A phenylalanine on an edge strand marks this site on a DUF4180 domain-containing protein from Treponemataceae. Its backbone neighbors offer hydrogen bonds, and a nearby helix offers both nonpolar and positively charged side chains.

The target sequence is METREFNIQGIRILEILDEDLILNGPQDLLDIVSDYSIKRIVFRKEQITGDFFDLSTGLAGEILQKASNYKLYIGIVGDFENLESKSLRDFIWESNQTRQIVFKKTVKEVLRAFVK

The starting minibinder, 94 residues long, is MSKKTLSIDLVPEDGEGSLDVVIKAEDDSEEEYIIDSKELKEIVKSLRKNKKASFGFLDEDGDIKLFSIQTDSDNPKDIKASDIKKGKVKIELI

Co-folded model of the target and the binder:
Amino acid sequence: METREFNIQGIRILEILDEDLILNGPQDLLDIVSDYSIKRIVFRKEQITGDFFDLSTGLAGEILQKASNYKLYIGIVGDFENLESKSLRDFIWESNQTRQIVFKKTVKEVLRAFVK
Amino acid sequence: MSKKTLSIDLVPEDGEGSLDVVIKAEDDSEEEYIIDSKELKEIVKSLRKNKKASFGFLDEDGDIKLFSIQTDSDNPKDIKASDIKKGKVKIELI
């Protein structure tokens, strides 16, 4: 799997570069953590199953619960402007406040969220 | 817009110290960052494993400054911290 690792002020962060990778559930997240021993992981929006962004599936909650239990931090890079779903917009806004999962337009913005 | 010059020195030069990173702009302003010995060891590990490493800093404005270090060595497992210098590795702003 193609990746890039960052070290920022002693904080290790893994970016997933494999364009064919799709995060389909909490187990995929745990597998990456186990393989790399890194707790801060950056995905692109296109690497996340669409079911995550449909809140009625419950998948976002399952991943959030796993991340919380294992003290994992997830950054998702993409365009999150002009989303039609109010519940999704509210979820994203709240997630950016608590920082367990952050949604940012650029990799550098995710990195900044992880180290502040 | 402005071209920036990157200077990187090991401090102390015996290979167990820290790495001093200086970014100099065309207007002679300078930004200086220190990579401590713990971070330097992680960079060396990444170079040995992958022939490359990425590292960065949070500046006073809250912005991330990122750098890439790469080696073309045929024997990357033999890389030491003292090899992280001009002419031995390629270092670039990202």

All structures and binding effects here are predicted, and none is measured.

Binder S54 and G56, on strand 4, pair backbone to backbone with target N7. On strand 5, binder I64 and L66 cover a patch formed by target F6, I8, K108, L111 and R112. We compare each mutant with the baseline, the best design so far.

We begin with E39M, in binder helix 1, where the glutamate touches target Q9 and G10 and hydrogen-bonds to their backbone. Here is the call: predicted binding is sharply up, and this mutant becomes the baseline. M39 rests against target N7, binder F55 and F57 reach N7 and Q9 respectively, and G56 adds a backbone bond to Q9. A flexible, uncharged side chain probably lets the two strands close together more fully.

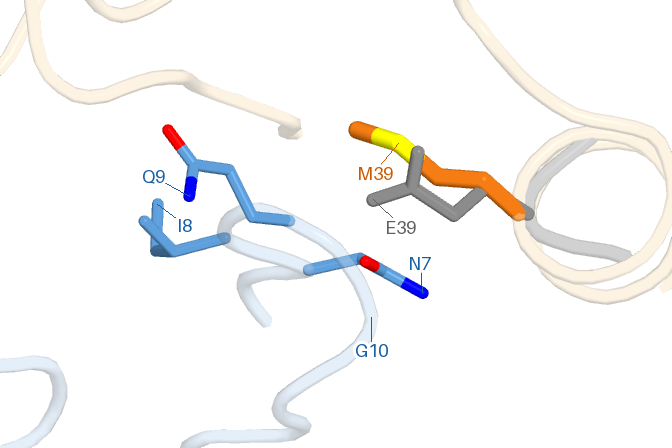
E39M beside target N7, I8, Q9 and G10, with the old side chain gray, the new one orange and the target blue. Dashes in these pictures mark polar contacts in a single prediction; the discussion ignores those that don't recur across predictions.

Next come F55L and L58D, on strand 4. F55 touches target N7, while L58 touches V115 and bonds to Q9 through its backbone. Bearing these mutations, the binder is predicted to bind much less strongly. L55 only grazes N7, and D58 keeps the backbone bond but loses V115. Trading nonpolar surface for charge may be costly, though either mutation could be responsible.

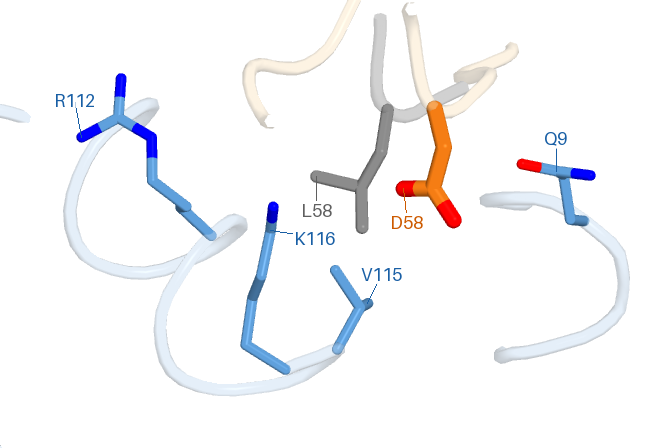
L58D with target Q9, R112, V115 and K116.

S46E alters a helix 1 serine with no steady target contact. Its predicted affinity is similar to that of the baseline, which stays in place. E46 touches target E5, and repulsion between the two acids may cancel the benefit of added contact.

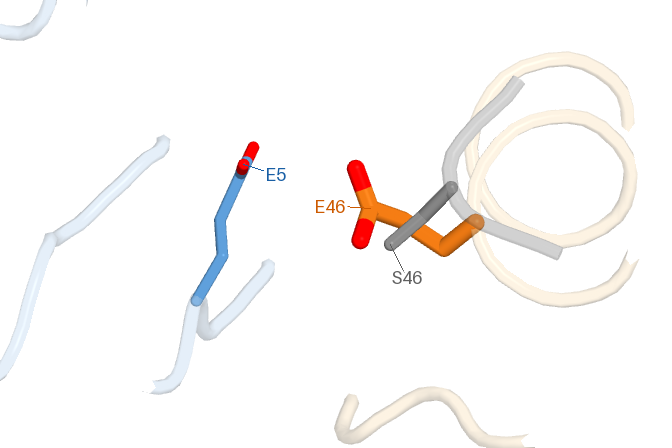
S46E near target E5.

Now take F57L, I64L, L66Y and I94L. F57 touches target Q9, I64 touches L111 and R112, L66 touches F6, K108 and L111, and I94 makes a backbone bond with K108. The computed verdict is that binding is far down. No reliable complex emerges. Tyrosine may be too large and polar for position 66, but the four mutations cannot be separated.

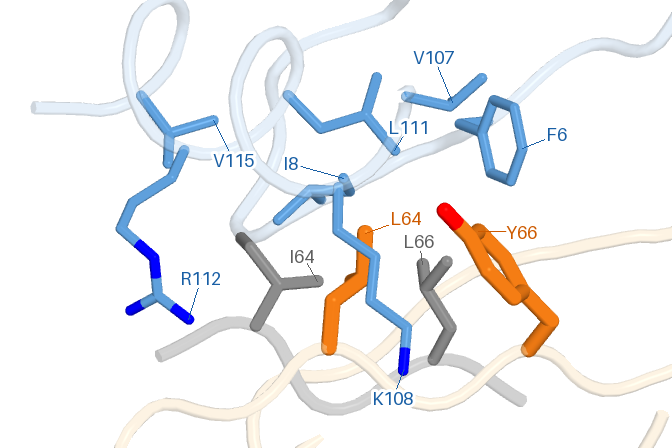
I64L and L66Y facing target F6, I8, K108, L111 and R112.

S54D changes a serine that touches target F6 and pairs with N7. With this mutation, the binder is expected to bind with about the same strength, so the baseline holds. D54 keeps both interactions and adds a salt bridge to target R4. Exposed salt bridges often yield little, because both charges give up favorable contact with water.

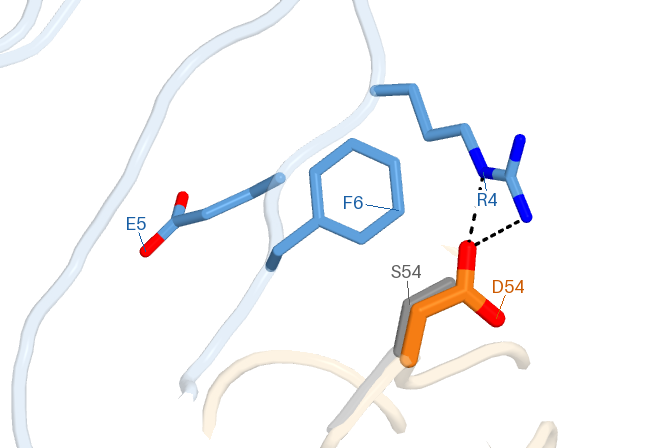
S54D with target R4, E5 and F6.

Consider F55N with I94W. F55 lies against target N7, and the terminal I94 bonds to K108 through its backbone. Modelled affinity is far lower than the baseline's. Yet N55 hydrogen-bonds to the N7 backbone, and W94 gains target R4 and F6. Losing the ring at 55, or bringing binder K52 near the like-charged R4, may outweigh these gains.

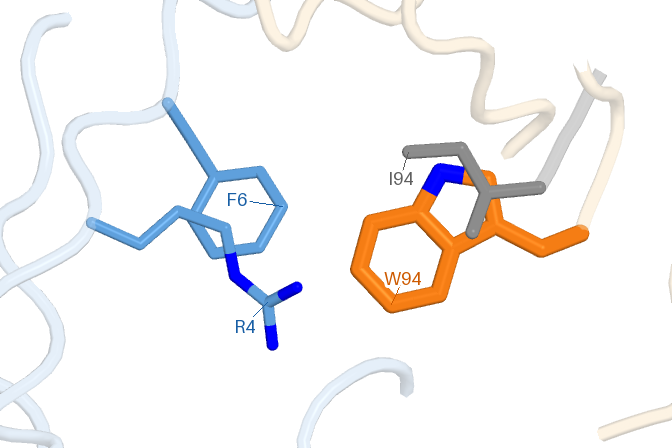
I94W with target R4 and F6.

The next mutant combines S54G, G56R, G62A and I64L. S54 and G56 pair with the target strand, the G62 backbone bonds to target R112, and I64 touches L111 and R112. The prediction has binding steeply down, with no dependable placement of the binder. Arginine may crowd the space that glycine leaves at 56, although the other mutations could contribute.

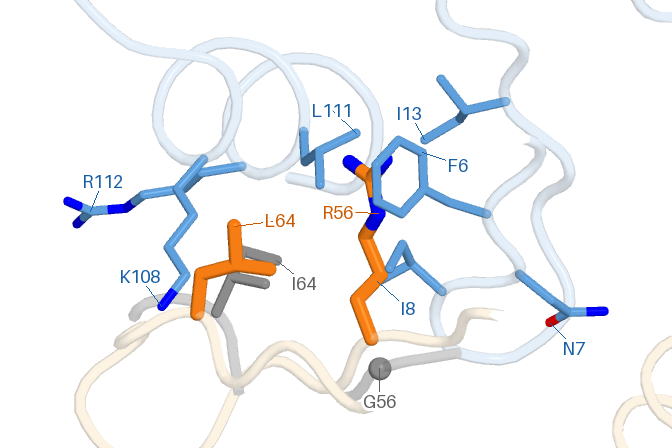
G56R and I64L, laid onto the earlier design's pose, near target F6, N7, I8, L111 and R112.

G56T and I64F revisit the glycine that pairs with target N7 and Q9 and the isoleucine against L111 and R112. Carrying both, the binder is predicted to hold the target far more weakly. Its position is again uncertain. Both side chains grow, which suggests limited room at one or both positions.

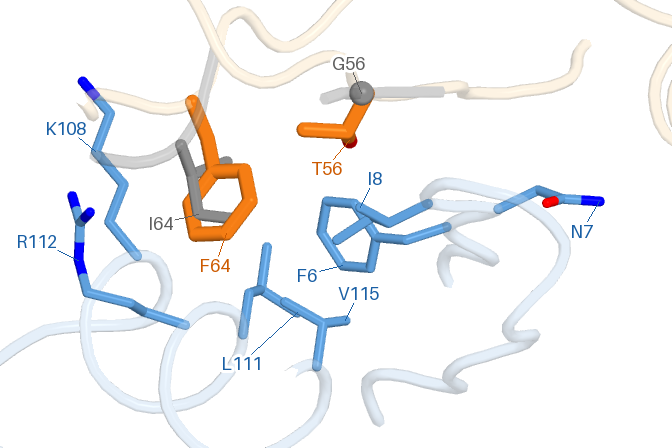
G56T and I64F with target F6, N7, I8, L111 and R112.

Of the residues changed in D9F, L10I, M39V and N75D, only binder M39 steadily touches the target, at N7. Expected affinity falls well below the baseline. V39 still touches N7 and the others remain out of contact, so the contacts do not explain the loss. Valine's poor fit to helices, or a disturbed strand 1, might.

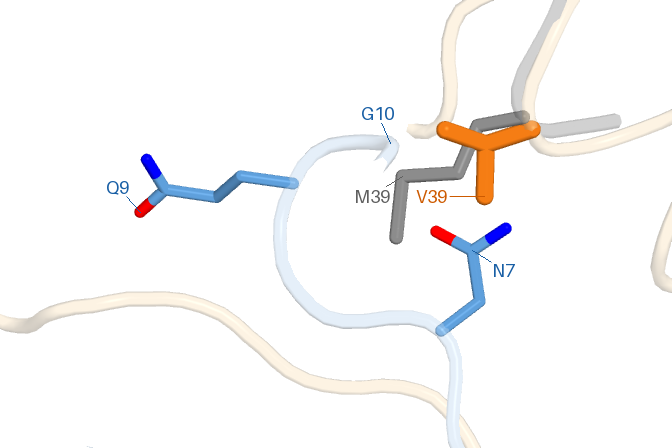
M39V with target N7, Q9 and G10.

F57D and L58Y replace neighbors that touch target Q9 and V115, respectively. The call from the model is that binding is far down. No trustworthy pose results. Aspartate removes a ring and favors strands poorly, while tyrosine adds bulk, and either could upset the pairing.

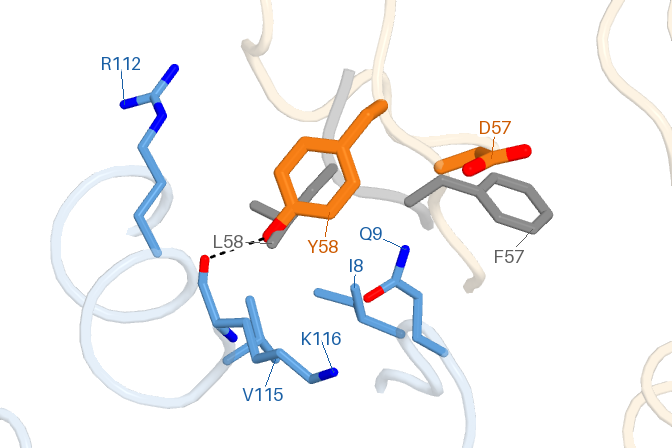
F57D and L58Y near target I8, Q9, R112, V115 and K116.

S46E returns with the loop mutation D72F. Neither original residue steadily contacts the target. With this pair, the binder is predicted to bind more strongly, and both mutations enter the baseline. E46 sits near target E5, F72 makes no steady contact, and binder E42 gains a hydrogen bond to N7. Since S46E alone changes little, D72F or the combination probably acts indirectly.

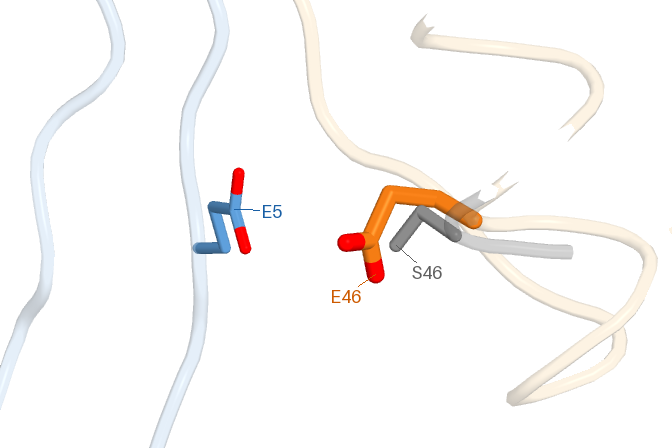
S46E beside target E5.

Next are I64P and L66G, at the residues covering target F6, K108, L111 and R112. Computed affinity is much lower than the baseline's, and the model cannot settle on a complex. Proline removes a backbone hydrogen-bond donor and glycine removes a side chain, so strand 5 probably loses both shape and nonpolar surface.

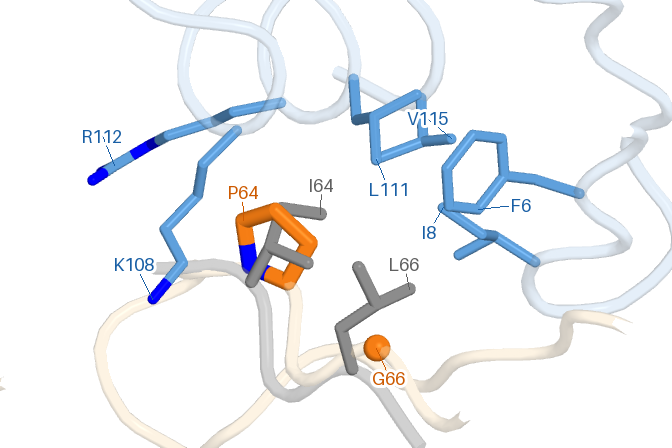
I64P and L66G facing target F6, I8, K108, L111 and R112.

Now combine S37P, E42D, S54D and I64L. S37 has no steady contact, E42 bonds to target N7, S54 meets F6 and N7, and I64 touches L111 and R112. Predicted binding is up, and all four join the baseline. P37 stays clear of the target, D42 only brushes N7 and R12, and D54 bridges to R4. L64 now contacts I8, K108 and L111, and binder L58 touches Q9. Leucine may fit this patch better, but no mutant isolates it. Its presence in two earlier losing mutants shows how companions can obscure a mutation's effect.

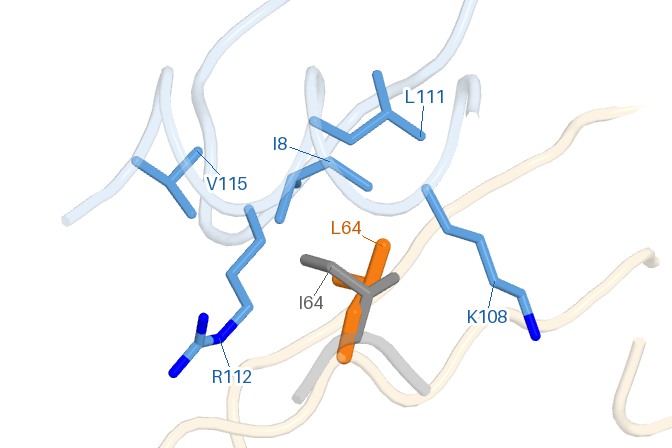
I64L with target I8, K108, L111, R112 and V115.

L58A shortens a side chain that touches target Q9, V115 and K116. Bearing it, the binder is expected to bind less strongly, and the baseline stands. A58 keeps the backbone bond to Q9 but loses the other contacts, while binder L64 and L66 slip off target I8 and F6. This single mutation suggests that leucine's nonpolar reach helps seat the sheet.

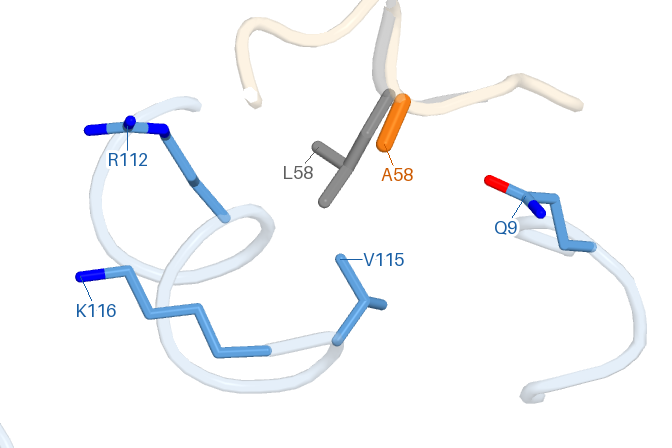
L58A with target Q9, R112, V115 and K116.

E46Y and D54V replace the acid beside target E5 and the acid bridging to R4. Against the baseline, predicted affinity is far lower. Y46 hydrogen-bonds to target E5 and R12 and touches N7, and V54 keeps the strand pairing without the salt bridge. Meanwhile, binder M39 loses N7 and Q9, and F55 loses N7. Tyrosine may displace these useful contacts, though valine could share the blame.

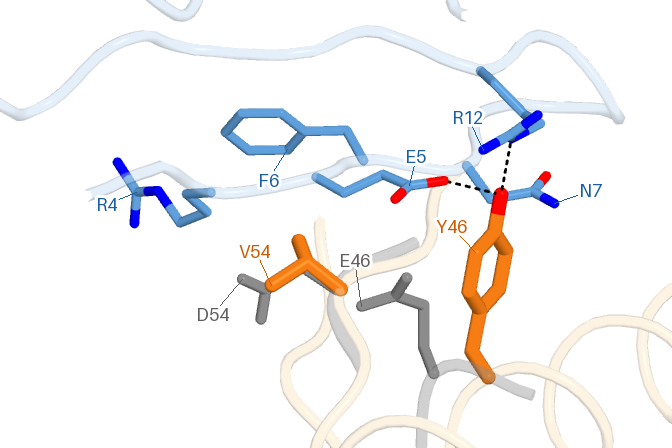
E46Y and D54V with target R4, E5, F6, N7 and R12.

In F57Y with D63E, the original phenylalanine touches target Q9 and the aspartate just grazes R112. The computed call is that binding is down, so neither is kept. Y57 and E63 make much the same contacts as before, while binder L58 stops resting against Q9. A small shift may be involved, but the contacts explain little.

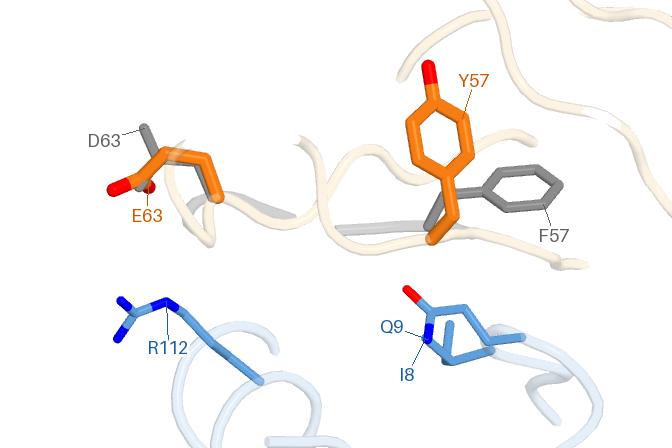
F57Y and D63E with target I8, Q9 and R112.

The best design overall carries S37P, E39M, E42D, S46E, S54D, I64L and D72F. It has a confidently modelled interface and is predicted to bind far better than the start.

Its sequence is MSKKTLSIDLVPEDGEGSLDVVIKAEDDSEEEYIIDPKMLKDIVKELRKNKKADFGFLDEDGDLKLFSIQTFSDNPKDIKASDIKKGKVKIELI

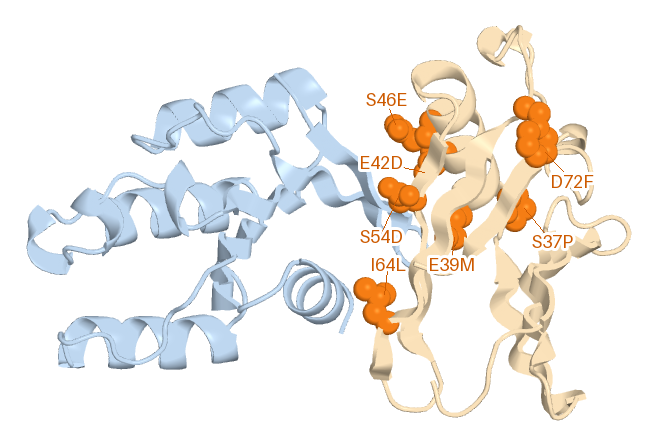
The final complex, with the target pale blue, the binder pale orange and side chains that differ from the start as orange spheres.

For this target, the predictions favor a binder strand whose backbone at 54, 56 and 58 pairs with target N7 and Q9. They favor methionine at binder position 39 over target N7, Q9 and G10, leucine at 58 reaching V115 and K116, and leucines at 64 and 66 covering F6, I8, K108 and L111. Glycine at 56 and phenylalanines at 55 and 57 look worth keeping, although they are only ever changed alongside other residues. Acids at 46 and 54 are tolerated, with little predicted gain individually.

The predictions argue against shortening L58 and, less directly, against bulk at 46 and 56, charge at 57 and 58, and aromatic or strand-breaking residues at 64 and 66. They favor close, largely nonpolar packing around the paired strands over extra polar contacts won at its expense.